Reading a minibinder's interface with ACYPI000058

The binder covers a largely helical face of the eukaryotic protein ACYPI000058, extending onto a nearby strand and loops. This surface mixes hydrophobic side chains with polar and charged ones.

Target sequence: MASGVTVADACKKVYEEIKKDKKHRYVVFHIKDEKQIDIEVIGERNSTYDLFLEDLQKAGPQECRYGLFDFEYTHQCQGTSESSKKQKLFLLCWCPDTAKVKKKMVYSSSYDALKKSLVGVHKAFQATDHSEASQEVIEEKLSPPTDSKNIST

Starting design, a 91-residue minibinder: FEYLERLLKRSFNALMRKLRRIQQKKDFSEREVDRLERYAQKAVRILERALDEVAAESDDEEMIREMREEIRLFKEFFPHRIAQLRRALNQ

Computed backbone of the complex, before any changes:
Amino acid sequence: MASGVTVADACKKVYEEIKKDKKHRYVVFHIKDEKQIDIEVIGERNSTYDLFLEDLQKAGPQECRYGLFDFEYTHQCQGTSESSKKQKLFLLCWCPDTAKVKKKMVYSSSYDALKKSLVGVHKAFQATDHSEASQEVIEEKLSPPTDSKNIST
Amino acid sequence: FEYLERLLKRSFNALMRKLRRIQQKKDFSEREVDRLERYAQKAVRILERALDEVAAESDDEEMIREMREEIRLFKEFFPHRIAQLRRALNQ
């Protein structure tokens, strides 16, 4: 079933501000009136991942949210002392197990529309609890596997 | 009503976990998708039966209507996801 939920123009604008201008660290979206994905919270560029998780969960254990976060890490260029900052933008569909099923269905059904509106997002994930959304887990999923087998085989 | 809501939530969460495990695989099989489909169909039958029992014993017509709508949405939700998985297999 197509959900019929639309994506507010502001969501695309804030995404471009993060992607191109690095103006913010993250944004949390919600579905307003079961009809439109819209901005709920914008995280400043100096925000931590923990603040992102707090904002995702602020509405309580029965609510779902979407999150977009820009991981910025320093990538050291091979063979130089110079480094560059790299971006890994990801989307997260936060649907805790305690959330009402109708809400989980609406958020899950509308997630494709959000993904299509935010062209160029590196990865999209779903999380049902804090551990699945943790920084360690998400960073692992964003990184290509480092093949340490070459070292220890 | 609380029993039916718990049953709906547990059924949804279990099916979503199975779906997500398949989606995370680089190389999932049609057999895995077929099994998920059968589990989803069974869950729908169990939920519909449970709703009929509650509806026969309750006079809260608004609550019954709300639960019926939620189960109807549940019935549509997983076939859509399964169709997406099958398209990925056929690429």

The binder's first and third helices lie against the target helix bearing V101, K102, K104, M105 and S108. All structures and outcomes here come from computer prediction, and none is measured. Each variant is made from the current lead, initially the starting design, and compared with it. Mutations always refer to the binder.

What does Q24→M/F77→M do? In the first helix, Q24 has no lasting target contact, while F77 in the third rests against the target's M105 and S108.

Prediction: The variant ranks far worse, with no reliable placement on the target. Methionine is hydrophobic but lacks a broad, rigid ring, so losing F77 is a plausible cause, though the two mutations are not separated.

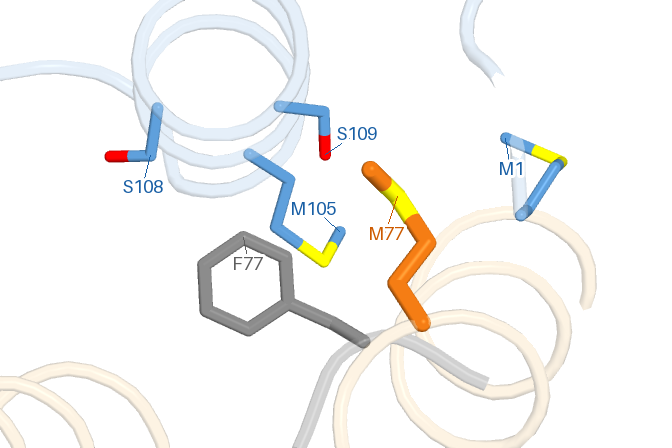
F77→M overlaid on the lead's pose near target M1, M105, S108 and S109, with the old side chain gray, the new one orange and target residues blue. Each close-up shows one of several predicted models, with close polar atoms joined by dashes; a bond that most other predictions lack is treated as absent in the text.

How does E76→Q fare, given that this third-helix glutamate only grazes the target's M1?

Prediction: The ranking is essentially unchanged. Glutamine grazes M1 too, and the binder's H80 now leans on that residue. The negative charge seems to matter little here.

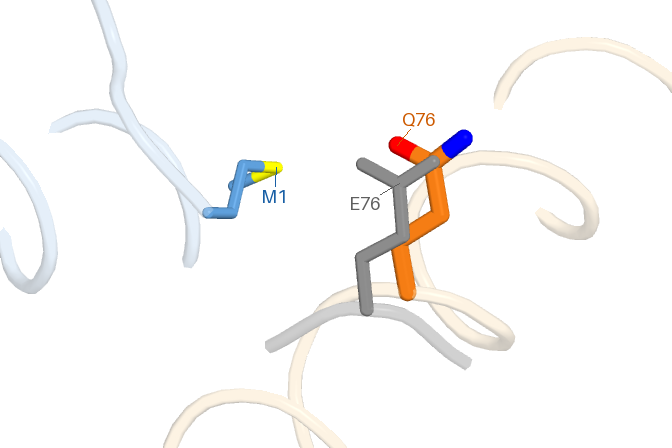
E76→Q beside target M1.

What follows from E70→M/F77→Y? Both lie in the third helix, where E70 rests on the target's K102 and hydrogen-bonds to its backbone, and F77 covers M105 and S108.

Prediction: This ranks far worse, and no dependable pose emerges. Tyrosine's hydroxyl may fit poorly where the plain ring sits, but methionine also gives up E70's hydrogen bond, so either could contribute.

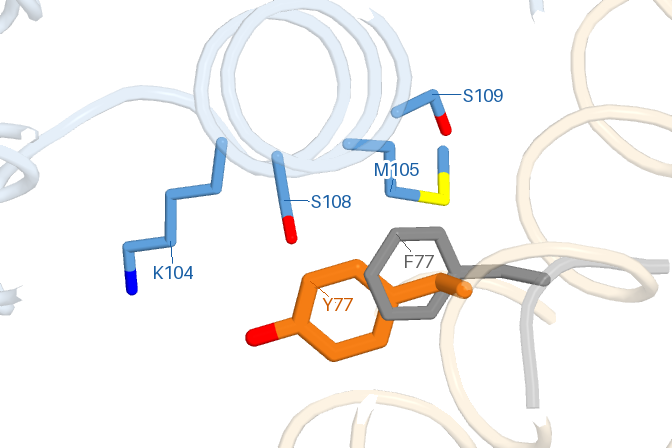
F77→Y with target K104, M105, S108 and S109.

What about L8→I/R81→Q? First-helix L8 sits against the target's V101, and third-helix R81 donates a hydrogen bond to the backbone of S108.

Prediction: The pair ranks worse. I8 still meets V101, but Q81 holds no lasting contact, and the binder's E70 leaves K102 while its H80 settles on M1. Isoleucine's branching near the backbone or glutamine's shorter reach could be responsible.

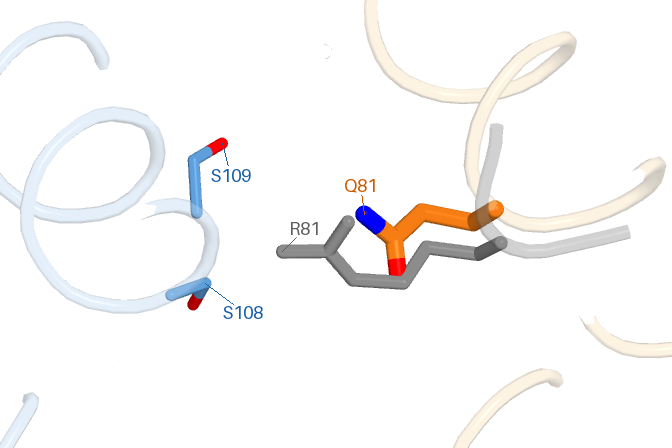
R81→Q near target S108 and S109.

Where does R20→I/E70→T leave the design? R20, in the first helix, hydrogen-bonds to the backbone of target Q126 and forms a salt bridge with E132. E70 engages the target's K102.

Prediction: It ranks better and becomes the current lead. I20 lies against Q126, T70 only brushes K102 and M105, and the binder's K9 stops resting on V101. Compact side chains may suit these sites because long, charged ones must give up motion and surrounding water to make their bonds. Neither mutation can be credited alone.

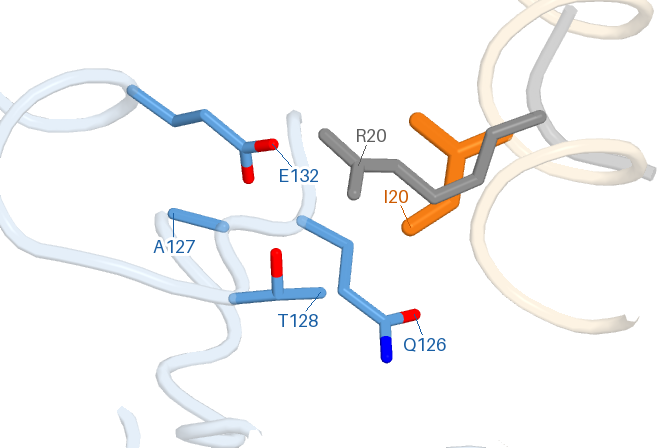
R20→I with target Q126, A127, T128 and E132.

What comes of L51→Y/E66→D, when neither L51 in the second helix nor E66 in the third keeps contact with the target?

Prediction: The variant ranks about level with the lead. Y51 stays off the interface, while D66 forms a salt bridge with the target's K102. An exposed charge pair competes with water, which may explain the lack of gain.

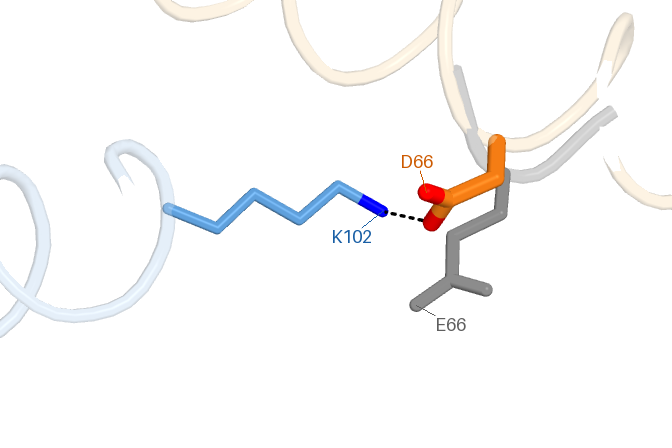
E66→D with target K102.

How does H80→F/R81→N compare? In the third helix, H80 has no stable target contact, while R81 bonds to the backbone of S108 and pairs with D112.

Prediction: There is little difference in rank. F80 rests on the target's M1, and N81 makes no persistent contact. Either R81's bonds contribute little or the new hydrophobic contact offsets their loss.

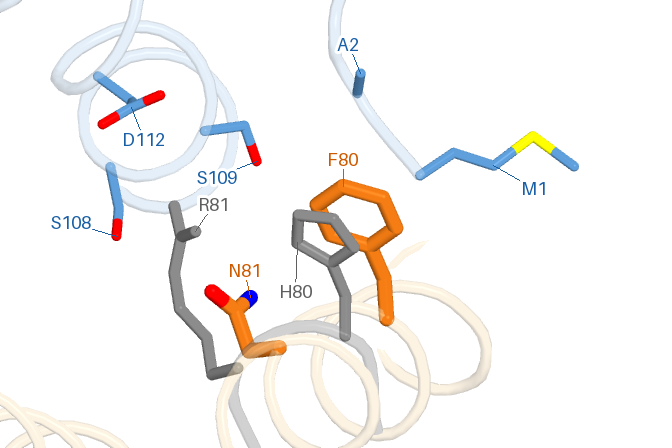
H80→F/R81→N among target M1, A2, S108, S109 and D112.

What happens with M16→L, where the first-helix methionine lightly touches the target's S108 and Q126?

Prediction: The ranking holds steady. Leucine skims those residues plus K104 and T128, and the binder's K9 takes over from L8 against V101. Such loose contact probably accommodates either hydrophobic shape.

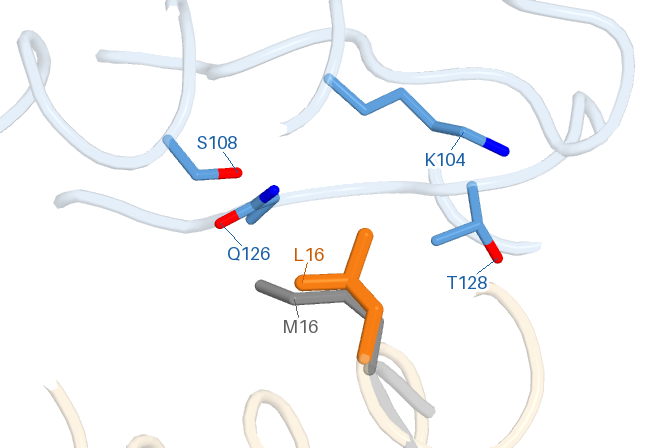
M16→L near target K104, S108, Q126 and T128.

What is the effect of E2→P, at the start of the first helix, where the glutamate has no regular contact with the target?

Prediction: This variant ranks better and is carried forward as the current lead, together with I20 and T70. P2 makes no regular contact either, so the interface does not explain the gain. Proline often suits the first turn of a helix and might steady the binder's end.

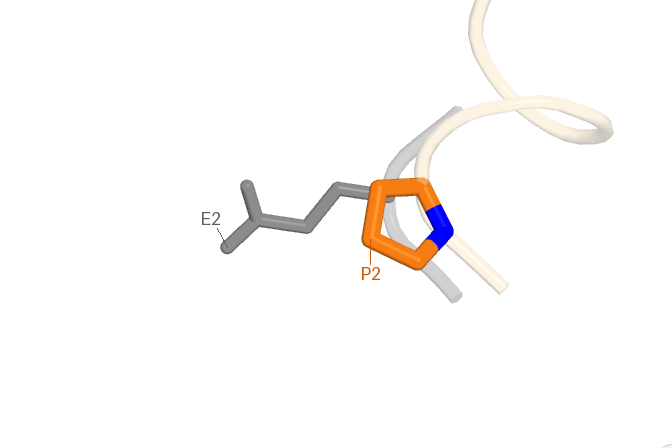
E2→P, with no target residue close enough to draw.

And R35→Q, which replaces a second-helix arginine lying clear of the target?

Prediction: It ranks much as the lead does. Q35 also stays clear, and both residues are comfortable in a helix, so the swap probably disturbs little.

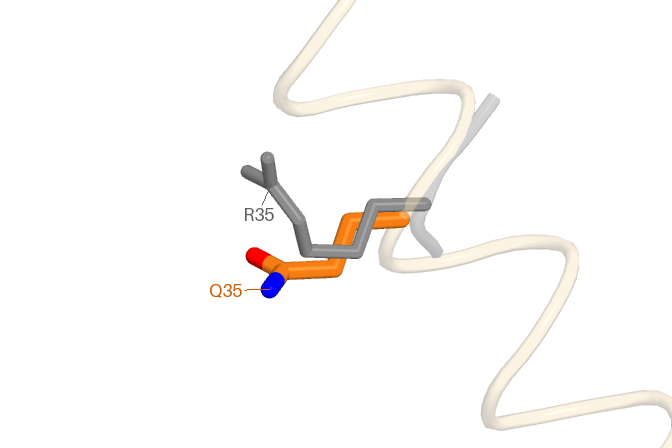
R35→Q, with no target residue within drawing range.

How does E66→D/R81→Q turn out? E66 has no settled partner on the target, and R81 hydrogen-bonds to the backbone of S108.

Prediction: The rank stays about the same. D66 pairs with the target's K102, the binder's T70 rests on that lysine, and Q81 just brushes S109. Since glutamine is tolerated here, suspicion for the earlier L8→I/R81→Q decline shifts toward I8, although the lead has since changed and D66 might compensate.

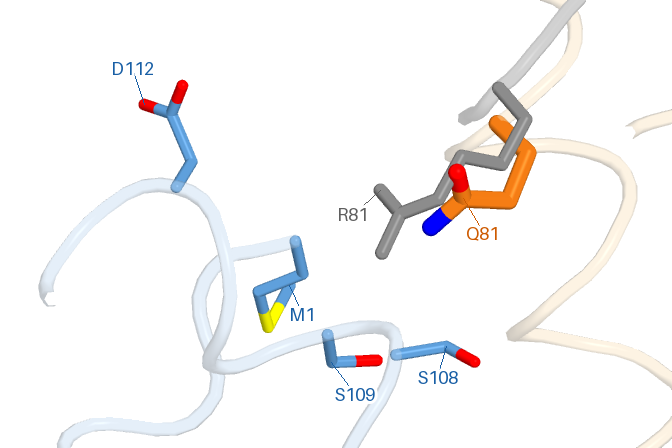
R81→Q with target M1, S108, S109 and D112.

What does F12→Y/F77→I bring? First-helix F12 nestles against the target's V101, K104 and M105, while F77 meets M105 and S108 from the third helix.

Prediction: The design ranks far worse. Y12 keeps the same neighbors, but I77 reaches only M105. Elsewhere, the binder's L8, Q24 and L73 lose hold of V101, K141 and M1 respectively, while its M16, T70 and H80 gain contacts with Q126, M105 and D112. A smaller side chain at 77 or a hydroxyl in the hydrophobic patch at 12 may spoil the fit.

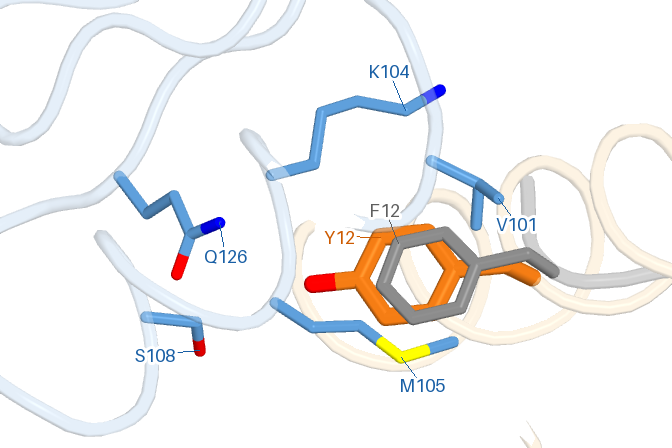
F12→Y with target V101, K104, M105, S108 and Q126.

What results from L8→F/R81→A, with L8 lying on the target's V101 and R81 bonded to the backbone of S108?

Prediction: The variant ranks far worse and cannot be placed with confidence. Other R81 replacements have been tolerated, which points toward a bulky ring crowding position 8. Alanine removes more of the side chain than those did, however, and may share the blame.

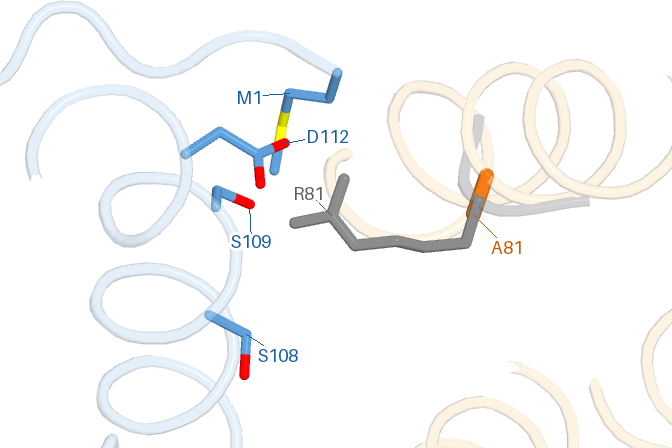
R81→A overlaid on the lead's pose near target M1, S108, S109 and D112.

How does M16→L fare now that the lead carries P2? The methionine still only skims the target's S108 and Q126.

Prediction: Again the rank hardly moves. L16 brushes K104, S108, Q126 and T128. The binder's Q24 comes to rest on F125, while its L8 and L73 slip off V101 and M1. Position 16 appears to accept either residue.

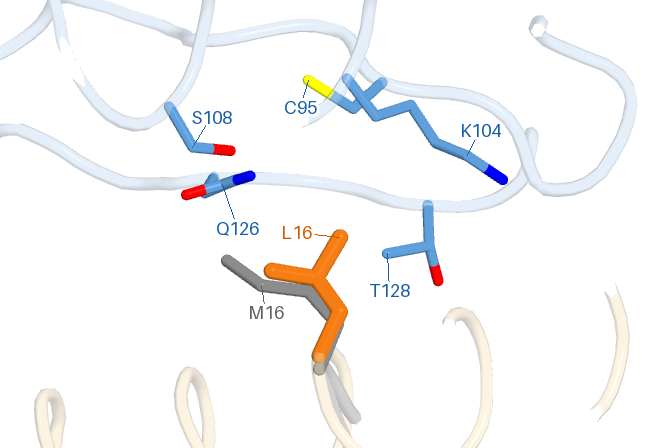
M16→L with target C95, K104, S108, Q126 and T128.

What about F12→Y/N13→F? F12 contacts the target's V101, K104 and M105. Its neighbor N13 rests on D97 and hydrogen-bonds to both the D97 backbone and K104.

Prediction: These mutations rank far worse, and the binder shifts on the target. Y12 retains its partners, but F13 only grazes D97 and K104. The binder's T70 gains contact with K102, while its K9, R17 and Q24 lose their polar links to T98, D97 and K141. Phenylalanine cannot reproduce asparagine's hydrogen bonds, a likely cost, though Y12 is also suspect after appearing in another poor variant.

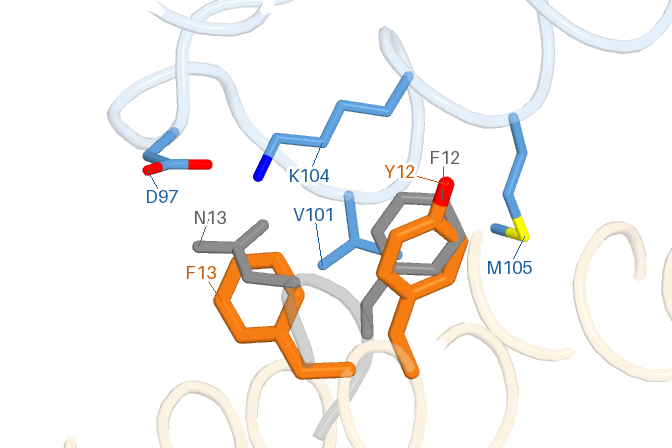
F12→Y/N13→F among target D97, V101, K104 and M105.

What does E66→D do by itself, starting from a glutamate with no lasting target contact?

Prediction: It ranks on a par with the lead. The salt bridge from D66 to the target's K102 returns, evidently with little benefit. That makes it less likely that D66 masks a cost of R81→Q in their shared variant.

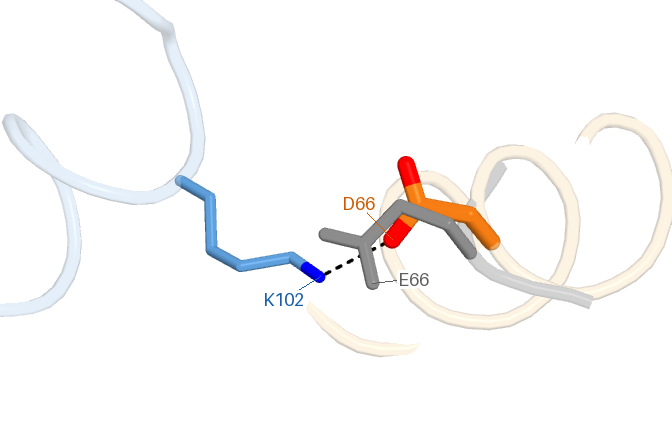
E66→D beside target K102.

How does L73→I/F77→Q compare? The two sit a turn apart in the third helix, L73 against the target's M1, K102 and M105, and F77 against M105 and S108.

Prediction: The pair ranks far worse, leaving no trustworthy pose. Glutamine puts a polar group where a ring covered M105, and isoleucine reshapes the adjoining surface. Every variant replacing F77 has fallen sharply, which implicates that ring, although each carries a second mutation.

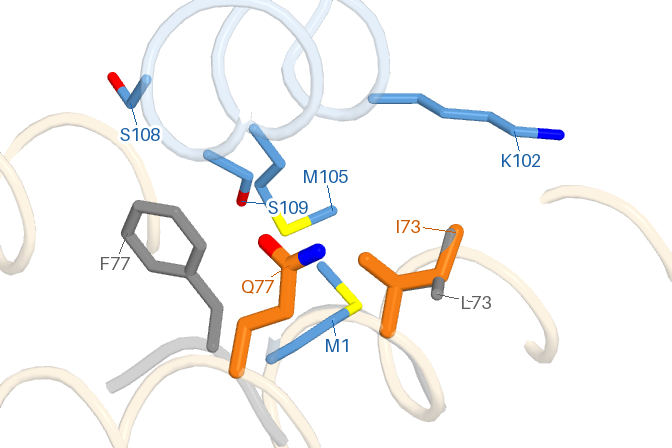
L73→I/F77→Q overlaid on the lead's pose near target M1, K102, M105, S108 and S109.

What follows from S58→D, at a binder loop position that keeps no contact with the target?

Prediction: No real change in rank appears. D58 also stays off the interface, where its charge can presumably face water.

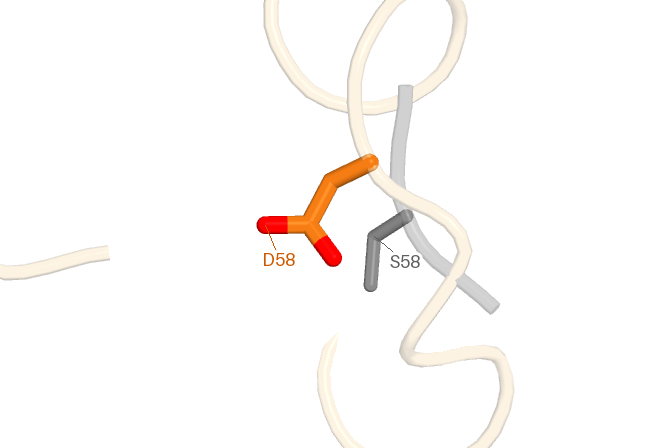
S58→D, with no target residue near enough to show.

The best design overall carries E2→P/R20→I/E70→T. It ranks better than the starting design, and its interface is predicted with confidence.

Final sequence: FPYLERLLKRSFNALMRKLIRIQQKKDFSEREVDRLERYAQKAVRILERALDEVAAESDDEEMIREMRETIRLFKEFFPHRIAQLRRALNQ

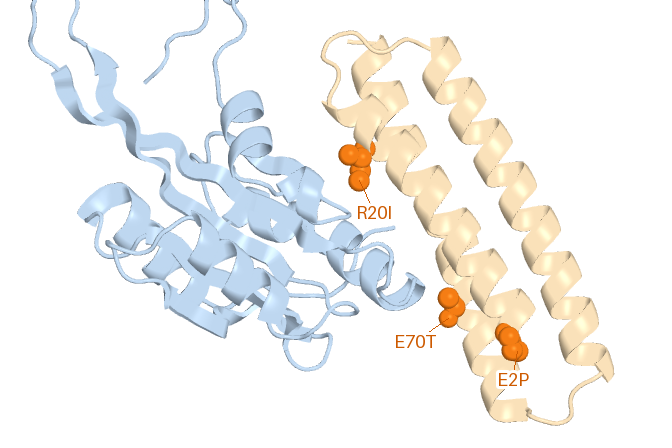
The final complex, with the target pale blue, the binder pale orange and side chains that differ from the start as orange spheres.

For this target, the predictions favor a close hydrophobic fit over V101 and M105, supplied by the binder's L8, F12, L73, F74 and F77. They support keeping phenylalanine at 12 and 77 and leucine at 8 and 73. Variants with tyrosine at 12, a branched or bulkier replacement at 8, isoleucine at 73 or any tested substitute at 77 rank worse, though these changes all come in pairs.

Around that patch, the predictions favor a small hydrogen-bonding residue at 13, where asparagine meets the target's D97 and K104, over a large hydrophobic ring. The final model adds polar links from the binder's K9 to T98, R17 to D97 and E132, Q24 to K141, H80 to M1 and R81 to S108, although R81 appears replaceable by glutamine or asparagine. Isoleucine at 20, against the target's Q126, is favored jointly with threonine at 70, and proline is favored at 2, off the interface. An extra salt bridge to the target's K102 brings no predicted gain, so preserving the central fit looks more useful than adding charge pairs at its edge.